Tuning a minibinder against a viral Holliday junction resolvase

The target, a viral Holliday junction resolvase: MRYENNEDLKRELKAIKKFVGLFKGSYKKLGPNDIDFRIFDSNNKICAYAEVKGKSCLLKDSFPLYVAARKLVKLCDKRLNPIIMWACEDGIIYAKVPELVGEMRWGGRTEVRDEAVNDKELMVYFEDPKPFKYVKF

The starting binder, 73 residues long: MSEEELSKKQLKELLLDLIEERIKEEAKGGKKLPYSEETKKRMKEYRKKRRLTAAEVIEIREEYRKKIEEAEQ

Backbone model:
């Protein structure tokens, strides 16, 4: 069961607003079972779908980035023109999903998470910064 | 079959399991489903890092979708 709080929503909204502002676009927050956002270009046409993840660190300290394999597979749909981004403290890091190359590993960040059986799952780590773009807040 | 080819085949099988679970989730309105016990076992049996290219996962998903469409004719 996933719990979201007001602080998570604030970080998510800050990131997507900064991102669409780069091209004078807009967004719509989708339902809890969908990808986080539908993105519209300056002509109000759908141009992308974005998943946004928070990361409590500075951009310079953000790597490796990671996401659950289950969520990455959800984003691996050519028709979505999918974007993934991480909202750090001082900016965002984002990439086009088809450009991603990562490493699959069982479990989470620490072995303490292994004790929570429901939290343990296949993860994908991205250590190569090449496909990612950065935007300071 | 070389070790490299066997590893790629094992990875593709795991990705197909994850894709199938995603499709089942979509059928239930996007409600998250727990991994099957078989999928959990496969995940635990991997003991070394596995490279994943998102473009390959996209291709696998499109192949699966095409097979479903052909079966529905």
């Amino acid at each position: 069961m996933r719990y979201e709080n007001n602080e998570d929503l604030k970080r998510e909204l800050k990131a997507i607003k900064k991102f669409v502002g780069l091209f004078k676009g807009s967004y719509k927050k989708l339902g809890p079972n969908d990808i986080d956002f539908r993105i519209f270009d300056s002509n109000n046409k759908i141009c992308a779908y974005a998943e946004v993840k928070g990361k409590s660190c500075l951009l310079k300290d953000s790597f490796p980035l990671y996401v659950a394999a289950r969520k990455l597979v959800k984003l691996c749909d050519k028709r979505l023109n999918p974007i993934i981004m991480w909202a750090c403290e001082d900016g965002i890091i984002y990439a086009k999903v088809p450009e991603l190359v990562g490493e699959m590993r069982w479990g989470g960040r620490t072995e303490v998470r292994d004790e929570a059986v429901n939290d343990k799952e296949l993860m994908v780590y991205f250590e190569d910064p090449k496909p990612f773009k950065y935007v300071k807040f | 079959m070389s070790e490299e080819e066997l590893s790629k085949k094992q990875l593709k099988e795991l990705l197909l399991d994850l894709i199938e679970e995603r499709i089942k989730e979509e059928a239930k309105g996007g409600k998250k489903l727990p991994y099957s016990e078989e999928t959990k076992k496969r995940m635990k049996e991997y003991r070394k890092k596995r490279r994943l290219t998102a473009a390959e996962v996209i291709e696998i998903r499109e192949e699966y979708r095409k097979k479903i469409e052909e079966a529905e004719q």

The site on the target includes a helical stretch from Ala69 to Arg79, a patch around Pro98, a strand from Val101 to Trp106, and nearby Leu122 and Val124. The binder meets it with three helices, loops and a short strand. All structures and binding effects here are predictions from computer-built interfaces, not measurements. Each step mutates the template, meaning the best binder so far.

The binder's Lys32 lies against the target's like-charged Arg70, and its Ile58 against the target's Cys76, Lys78 and Pro98. Suppose Lys32Gln and Ile58Val were present. Would predicted binding be poorer? Yes, and the model no longer places the binder reliably. Valine may fill the space less well, though either mutation could be responsible.

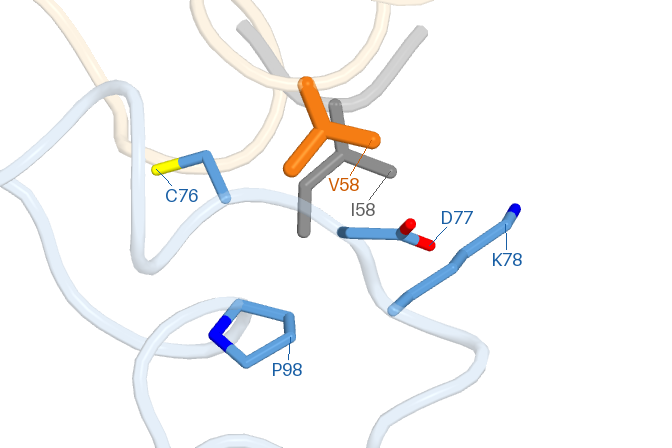
Ile58Val near the target's Cys76, Asp77, Lys78 and Pro98, with the old side chain gray, the new one orange and target residues blue. Throughout, dashed lines are the polar contacts of just the one model drawn; the description keeps to bonds found in a majority of the models.

The binder's Lys44 has no lasting contact, while Glu62 rests on the target's Lys78. Do Lys44Arg and Glu62Arg bring stronger binding? No, predicted binding weakens, and the docking becomes uncertain. Arginine at 62 may be repelled by the target's Lys78 and Arg79.

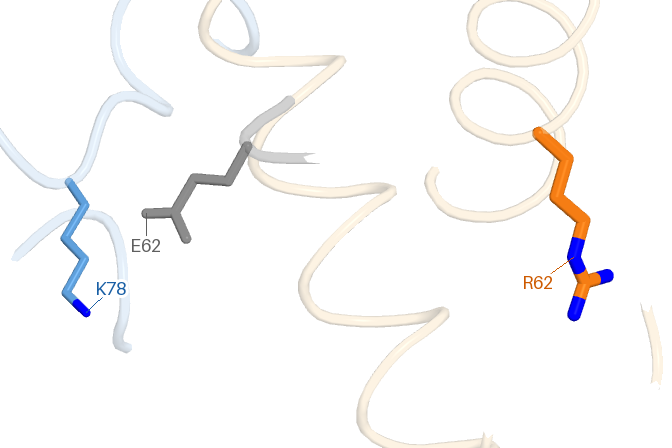
Glu62Arg, overlaid on the template's pose, beside the target's Lys78.

In the binder's strand, Arg50 touches the target's Met104 and hydrogen-bonds with it, backbone to backbone. Val57, in the third helix, contacts the target's Cys76. Briefly, what do Arg50Ile and Val57Ala do to binding? They are predicted to impair it, leaving no dependable placement. Alanine may be too small to cover that cysteine.

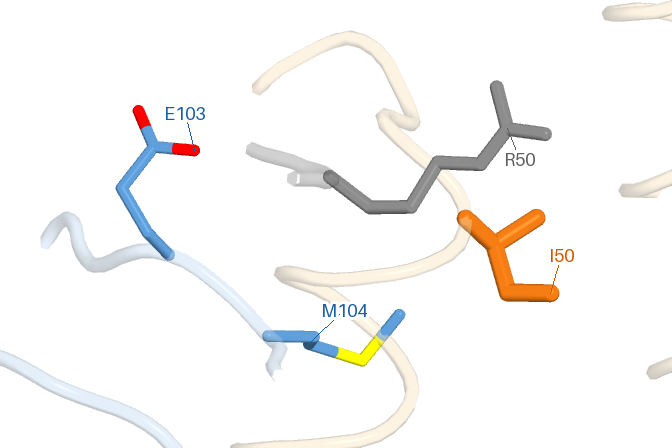
Arg50Ile, overlaid on the template's pose, with the target's Glu103 and Met104.

Next to the binder's Arg50, which pairs with the target's Met104, Arg51 leans on the target's Val101. Is it true that Arg50Pro and Arg51Lys would impair recognition? It is, by prediction, and no trustworthy complex emerges. Proline lacks a backbone NH and probably disrupts the strand pairing.

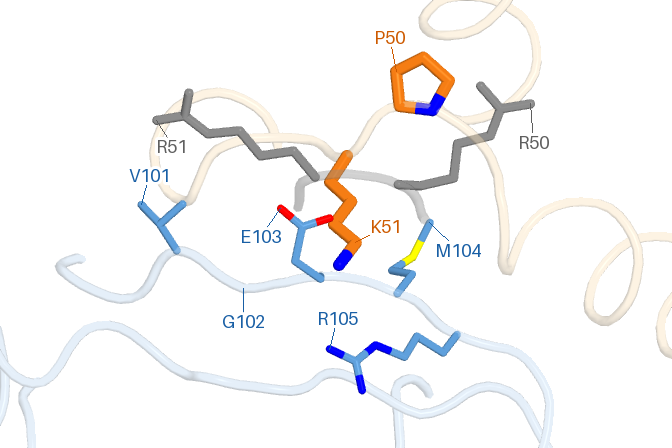
Arg50Pro and Arg51Lys, overlaid on the template's pose, along the target's Val101 to Arg105.

The binder's Glu20, in the first helix, has no regular partner. Leu52 pairs with the backbone of the target's Gly102 and touches its Met104. Would Glu20Lys with Leu52Glu count as affinity maturation? No, computed affinity erodes, and the binder's position is unresolved. Burying a charge among greasy side chains is the likely cost.

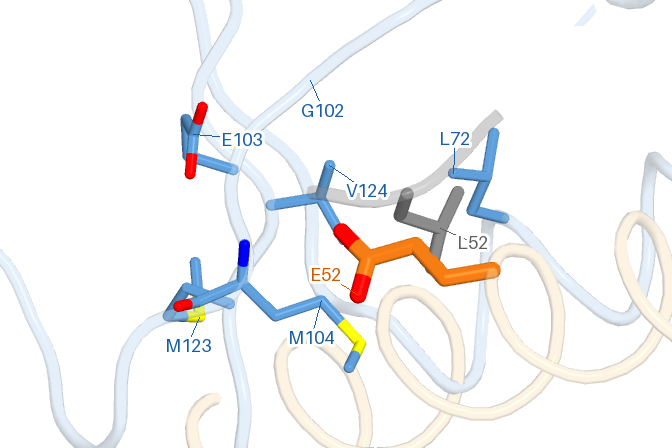
Leu52Glu, overlaid on the template's pose, among the target's Leu72, Gly102, Met104 and Val124.

The binder's loop residue Tyr46 holds no lasting contact, Leu52 sits on the target's Met104, and Arg61 bonds to the target's Asp77 and the backbone of Val73 and Lys74. Is the binder worse after Tyr46Phe, Leu52Val and Arg61Lys? No, it is predicted to bind better, and becomes the template. Phe46 settles on the target's Met104, Arg105 and Leu122. Val52 keeps the backbone pairing and meets the target's Val124, while Lys61 retains only the bond to Val73. New nonpolar packing plausibly outweighs the lost polar bonds, though the mutations cannot be credited separately.

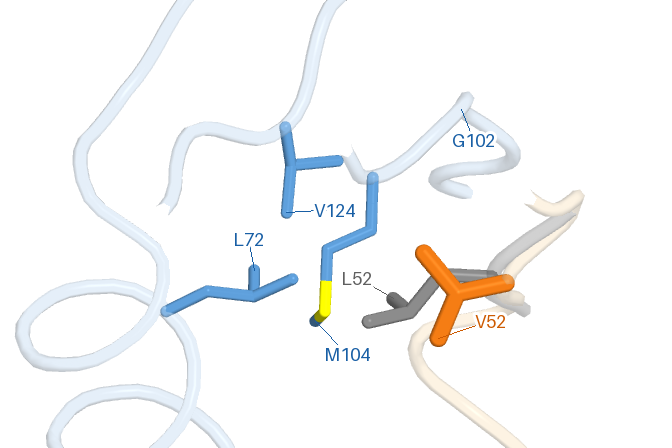
Leu52Val with the target's Leu72, Gly102, Met104 and Val124.

The binder's Leu14, in the first helix, touches the target's Leu122, and its loop residue Gly30 grazes the target's Asn33. Suppose Leu14Met and Gly30Gln were present. Would predicted binding be poorer? Yes, much poorer, with no reliable docking. The loop may need glycine's flexibility, but this pair alone cannot show that.

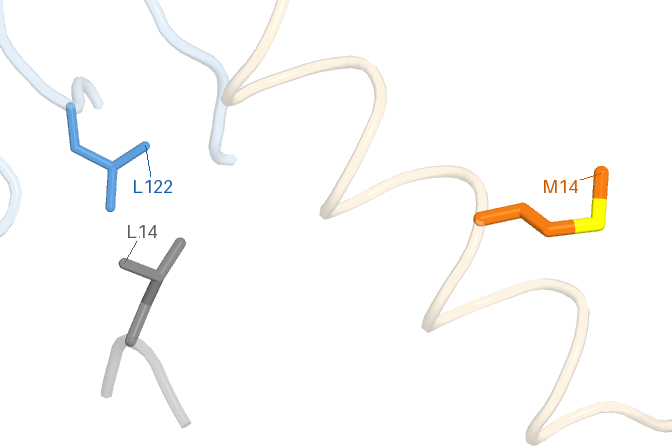
Leu14Met, overlaid on the template's pose, beside the target's Leu122.

The binder's Ile19 and Val57 both meet the target's Val73, Val57 also meets Cys76, and Ile58 covers the target's Cys76 and Pro98. Do Ile19Met, Val57Leu and Ile58Ala strengthen binding? No, predicted binding weakens sharply, and the complex is uncertain. Reshaping these side chains together probably spoils a close fit.

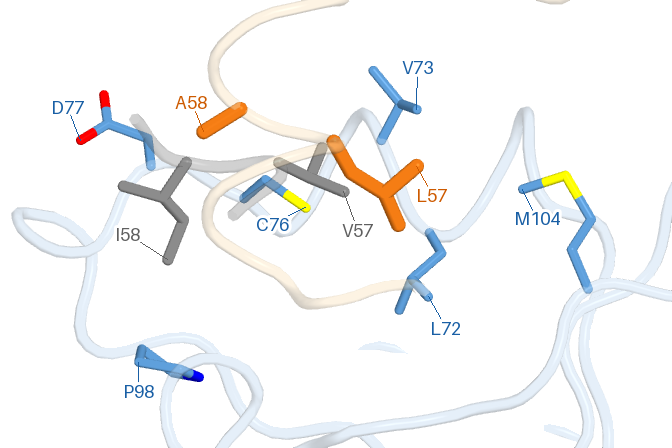
Val57Leu and Ile58Ala near the target's Leu72, Val73, Cys76 and Pro98.

The binder's Arg51 rests on the target's Val101, and Glu62 now forms a salt bridge with the target's Arg79, close to Asp77. In short, how do Arg51Gln and Glu62Arg affect binding? They impair it in the model. Gln51 still touches that valine, but Arg62 finds no partner. Losing the salt bridge may be the cause.

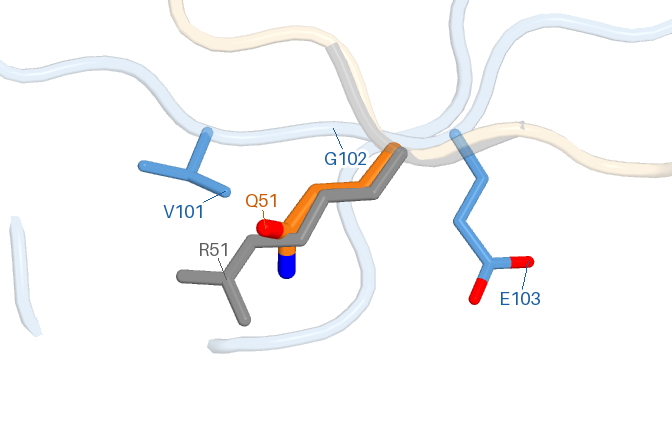
Arg51Gln beside the target's Val101, Gly102 and Glu103.

The binder's Arg22 lies on the target's Val73 and Lys74, and Lys49, just before the strand, on the target's Glu103 and Arg105. Arg22Gln and Lys49Pro would impair recognition: true? Not true; predicted recognition improves greatly, giving a new template. Both replacements keep those contacts, and the binder's Glu25 gains a salt bridge to the target's Arg70. Each mutation removes a positive charge beside another, which probably relieves repulsion, and proline may also stiffen the loop.

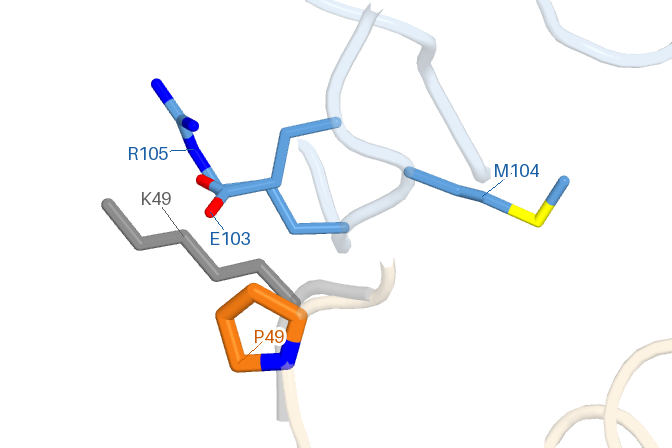
Lys49Pro with the target's Glu103, Met104 and Arg105.

The binder's Lys32 touches the target's Arg70. In the second helix, Met43 covers the target's Trp106 and Leu122, and Lys44 brushes that tryptophan. Would Lys32Gly, Met43Leu and Lys44Glu mature affinity? No, computed affinity falls steeply. Leu43 keeps its partners, but Gly32 and Glu44 have none, and the Glu25 salt bridge disappears. A loosened hold on the target's Arg70 may contribute.

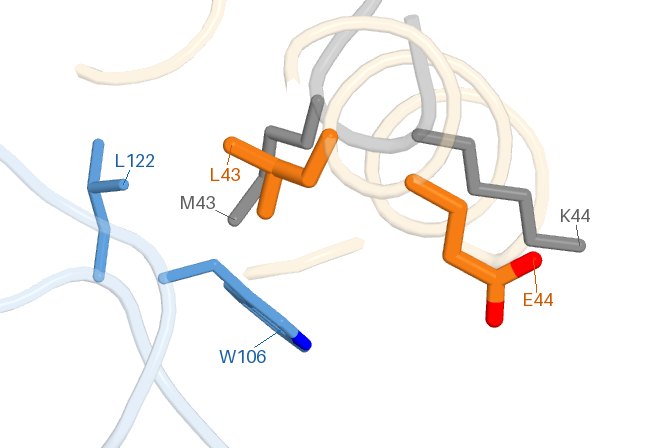
Met43Leu and Lys44Glu beside the target's Trp106 and Leu122.

The binder's Phe46 sits on the target's Met104 and Leu122 and bonds to Trp106, while Arg65, in the third helix, pairs with the target's Asp77. Is binding worse after Phe46Trp and Arg65Tyr? Yes, far worse by prediction. Trp46 only skims the patch, perhaps being too bulky, and uncharged Tyr65 loses the salt bridge.

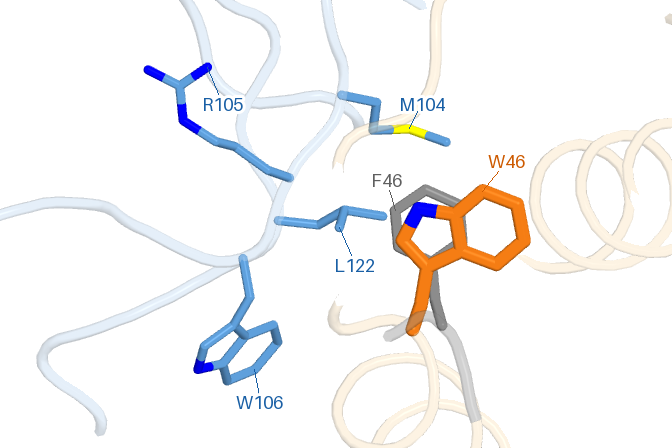
Phe46Trp with the target's Met104, Arg105, Trp106 and Leu122.

The binder's Leu14 now just grazes the target's Met104 and Leu122, and Ala27 has no steady partner. Suppose Leu14Met and Ala27Arg were present. Would predicted binding be poorer? No, better, and this becomes the template. Met14 reaches both target residues, presumably thanks to its length, while Arg27 stays free. The earlier loss with Leu14Met may therefore reflect Gly30Gln or the different template.

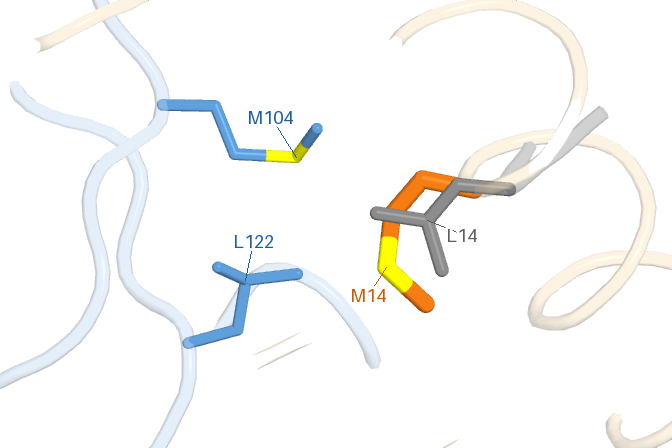
Leu14Met with the target's Met104 and Leu122.

In the binder's first loop, Lys31 brushes the target's Asn33, and Leu33 the target's Arg70. Do Lys31Glu and Leu33Lys bring stronger binding? No, predicted binding roughly matches that of the template, which is retained. Neither new residue holds a contact, suggesting that these side chains contribute little.

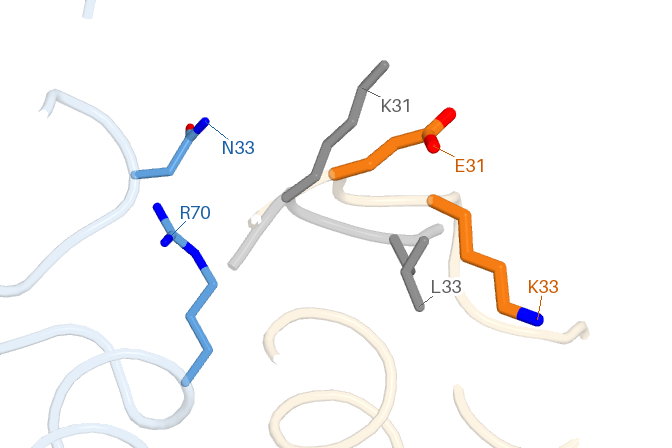
Lys31Glu and Leu33Lys near the target's Asn33 and Arg70.

The binder's Arg50 pairs with the backbone of the target's Met104, and Arg51 touches the target's Val101 and hydrogen-bonds with Glu103. Briefly, what do Arg50Phe and Arg51Tyr do to binding? They are expected to impair it. Phe50 keeps the pairing, but Tyr51 merely rests on the target's Glu103, and the binder's Lys61 loses its current salt bridge to the target's Asp77. Those lost bonds may explain the decline.

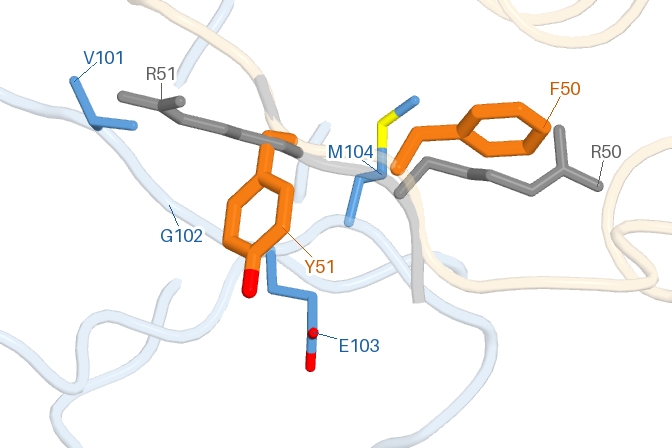
Arg50Phe and Arg51Tyr along the target's Val101 to Met104.

The binder's Lys32 lies on the target's Arg70, Val52 pairs with the target's Gly102 and touches Val124, and Glu62 skims the target's Lys78. Is it true that Lys32Asp, Val52Asn and Glu62Asp would impair recognition? Yes, severely in the prediction. The binder shifts, and although Asp62 forms a salt bridge with the target's Lys78, Asp32 has no partner and Asn52 loses the strand pairing. As with glutamate, a polar residue at 52 seems ill suited to this greasy spot.

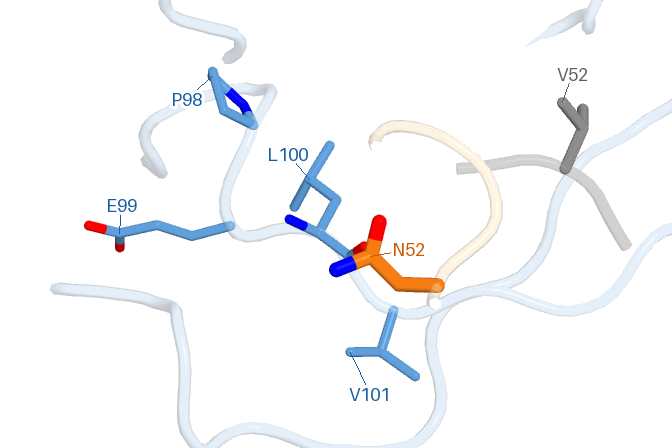
Val52Asn, with the template overlaid on the new pose, near the target's Pro98 to Val101.

The best design carries Leu14Met, Arg22Gln, Ala27Arg, Tyr46Phe, Lys49Pro, Leu52Val and Arg61Lys. It is predicted to bind far better than the starting binder, with a confidently modelled interface.

Its sequence: MSEEELSKKQLKEMLLDLIEEQIKEERKGGKKLPYSEETKKRMKEFRKPRRVTAAEVIEIKEEYRKKIEEAEQ

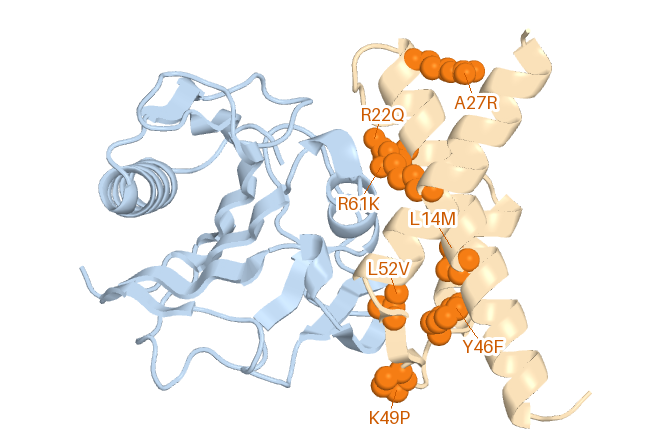
The final complex, with the target pale blue, the binder pale orange and the side chains that differ from the start as orange spheres.

The predictions favor a binder whose residues 50 to 54 pair with the target's backbone from Leu100 to Met104, with nonpolar valine at 52 and arginines kept at 50 and 51. They favor binder Met14, Met43 and Phe46 over the target's Met104, Trp106 and Leu122 patch, and Ile19, Val57 and Ile58 against the target's Val73, Cys76 and Pro98. Around these, they prefer neutral residues at binder positions 22 and 49, Glu25 facing the target's Arg70, and Lys61 and Arg65 facing the target's Asp77.

They disfavor proline at binder position 50, polar residues at 52, tryptophan at 46, arginine at 62 and smaller side chains at 57 or 58. Every variant replacing the binder's Lys32 also fared worse, despite its like-charged neighbor. Because mutations always came in groups, each of these preferences remains an inference.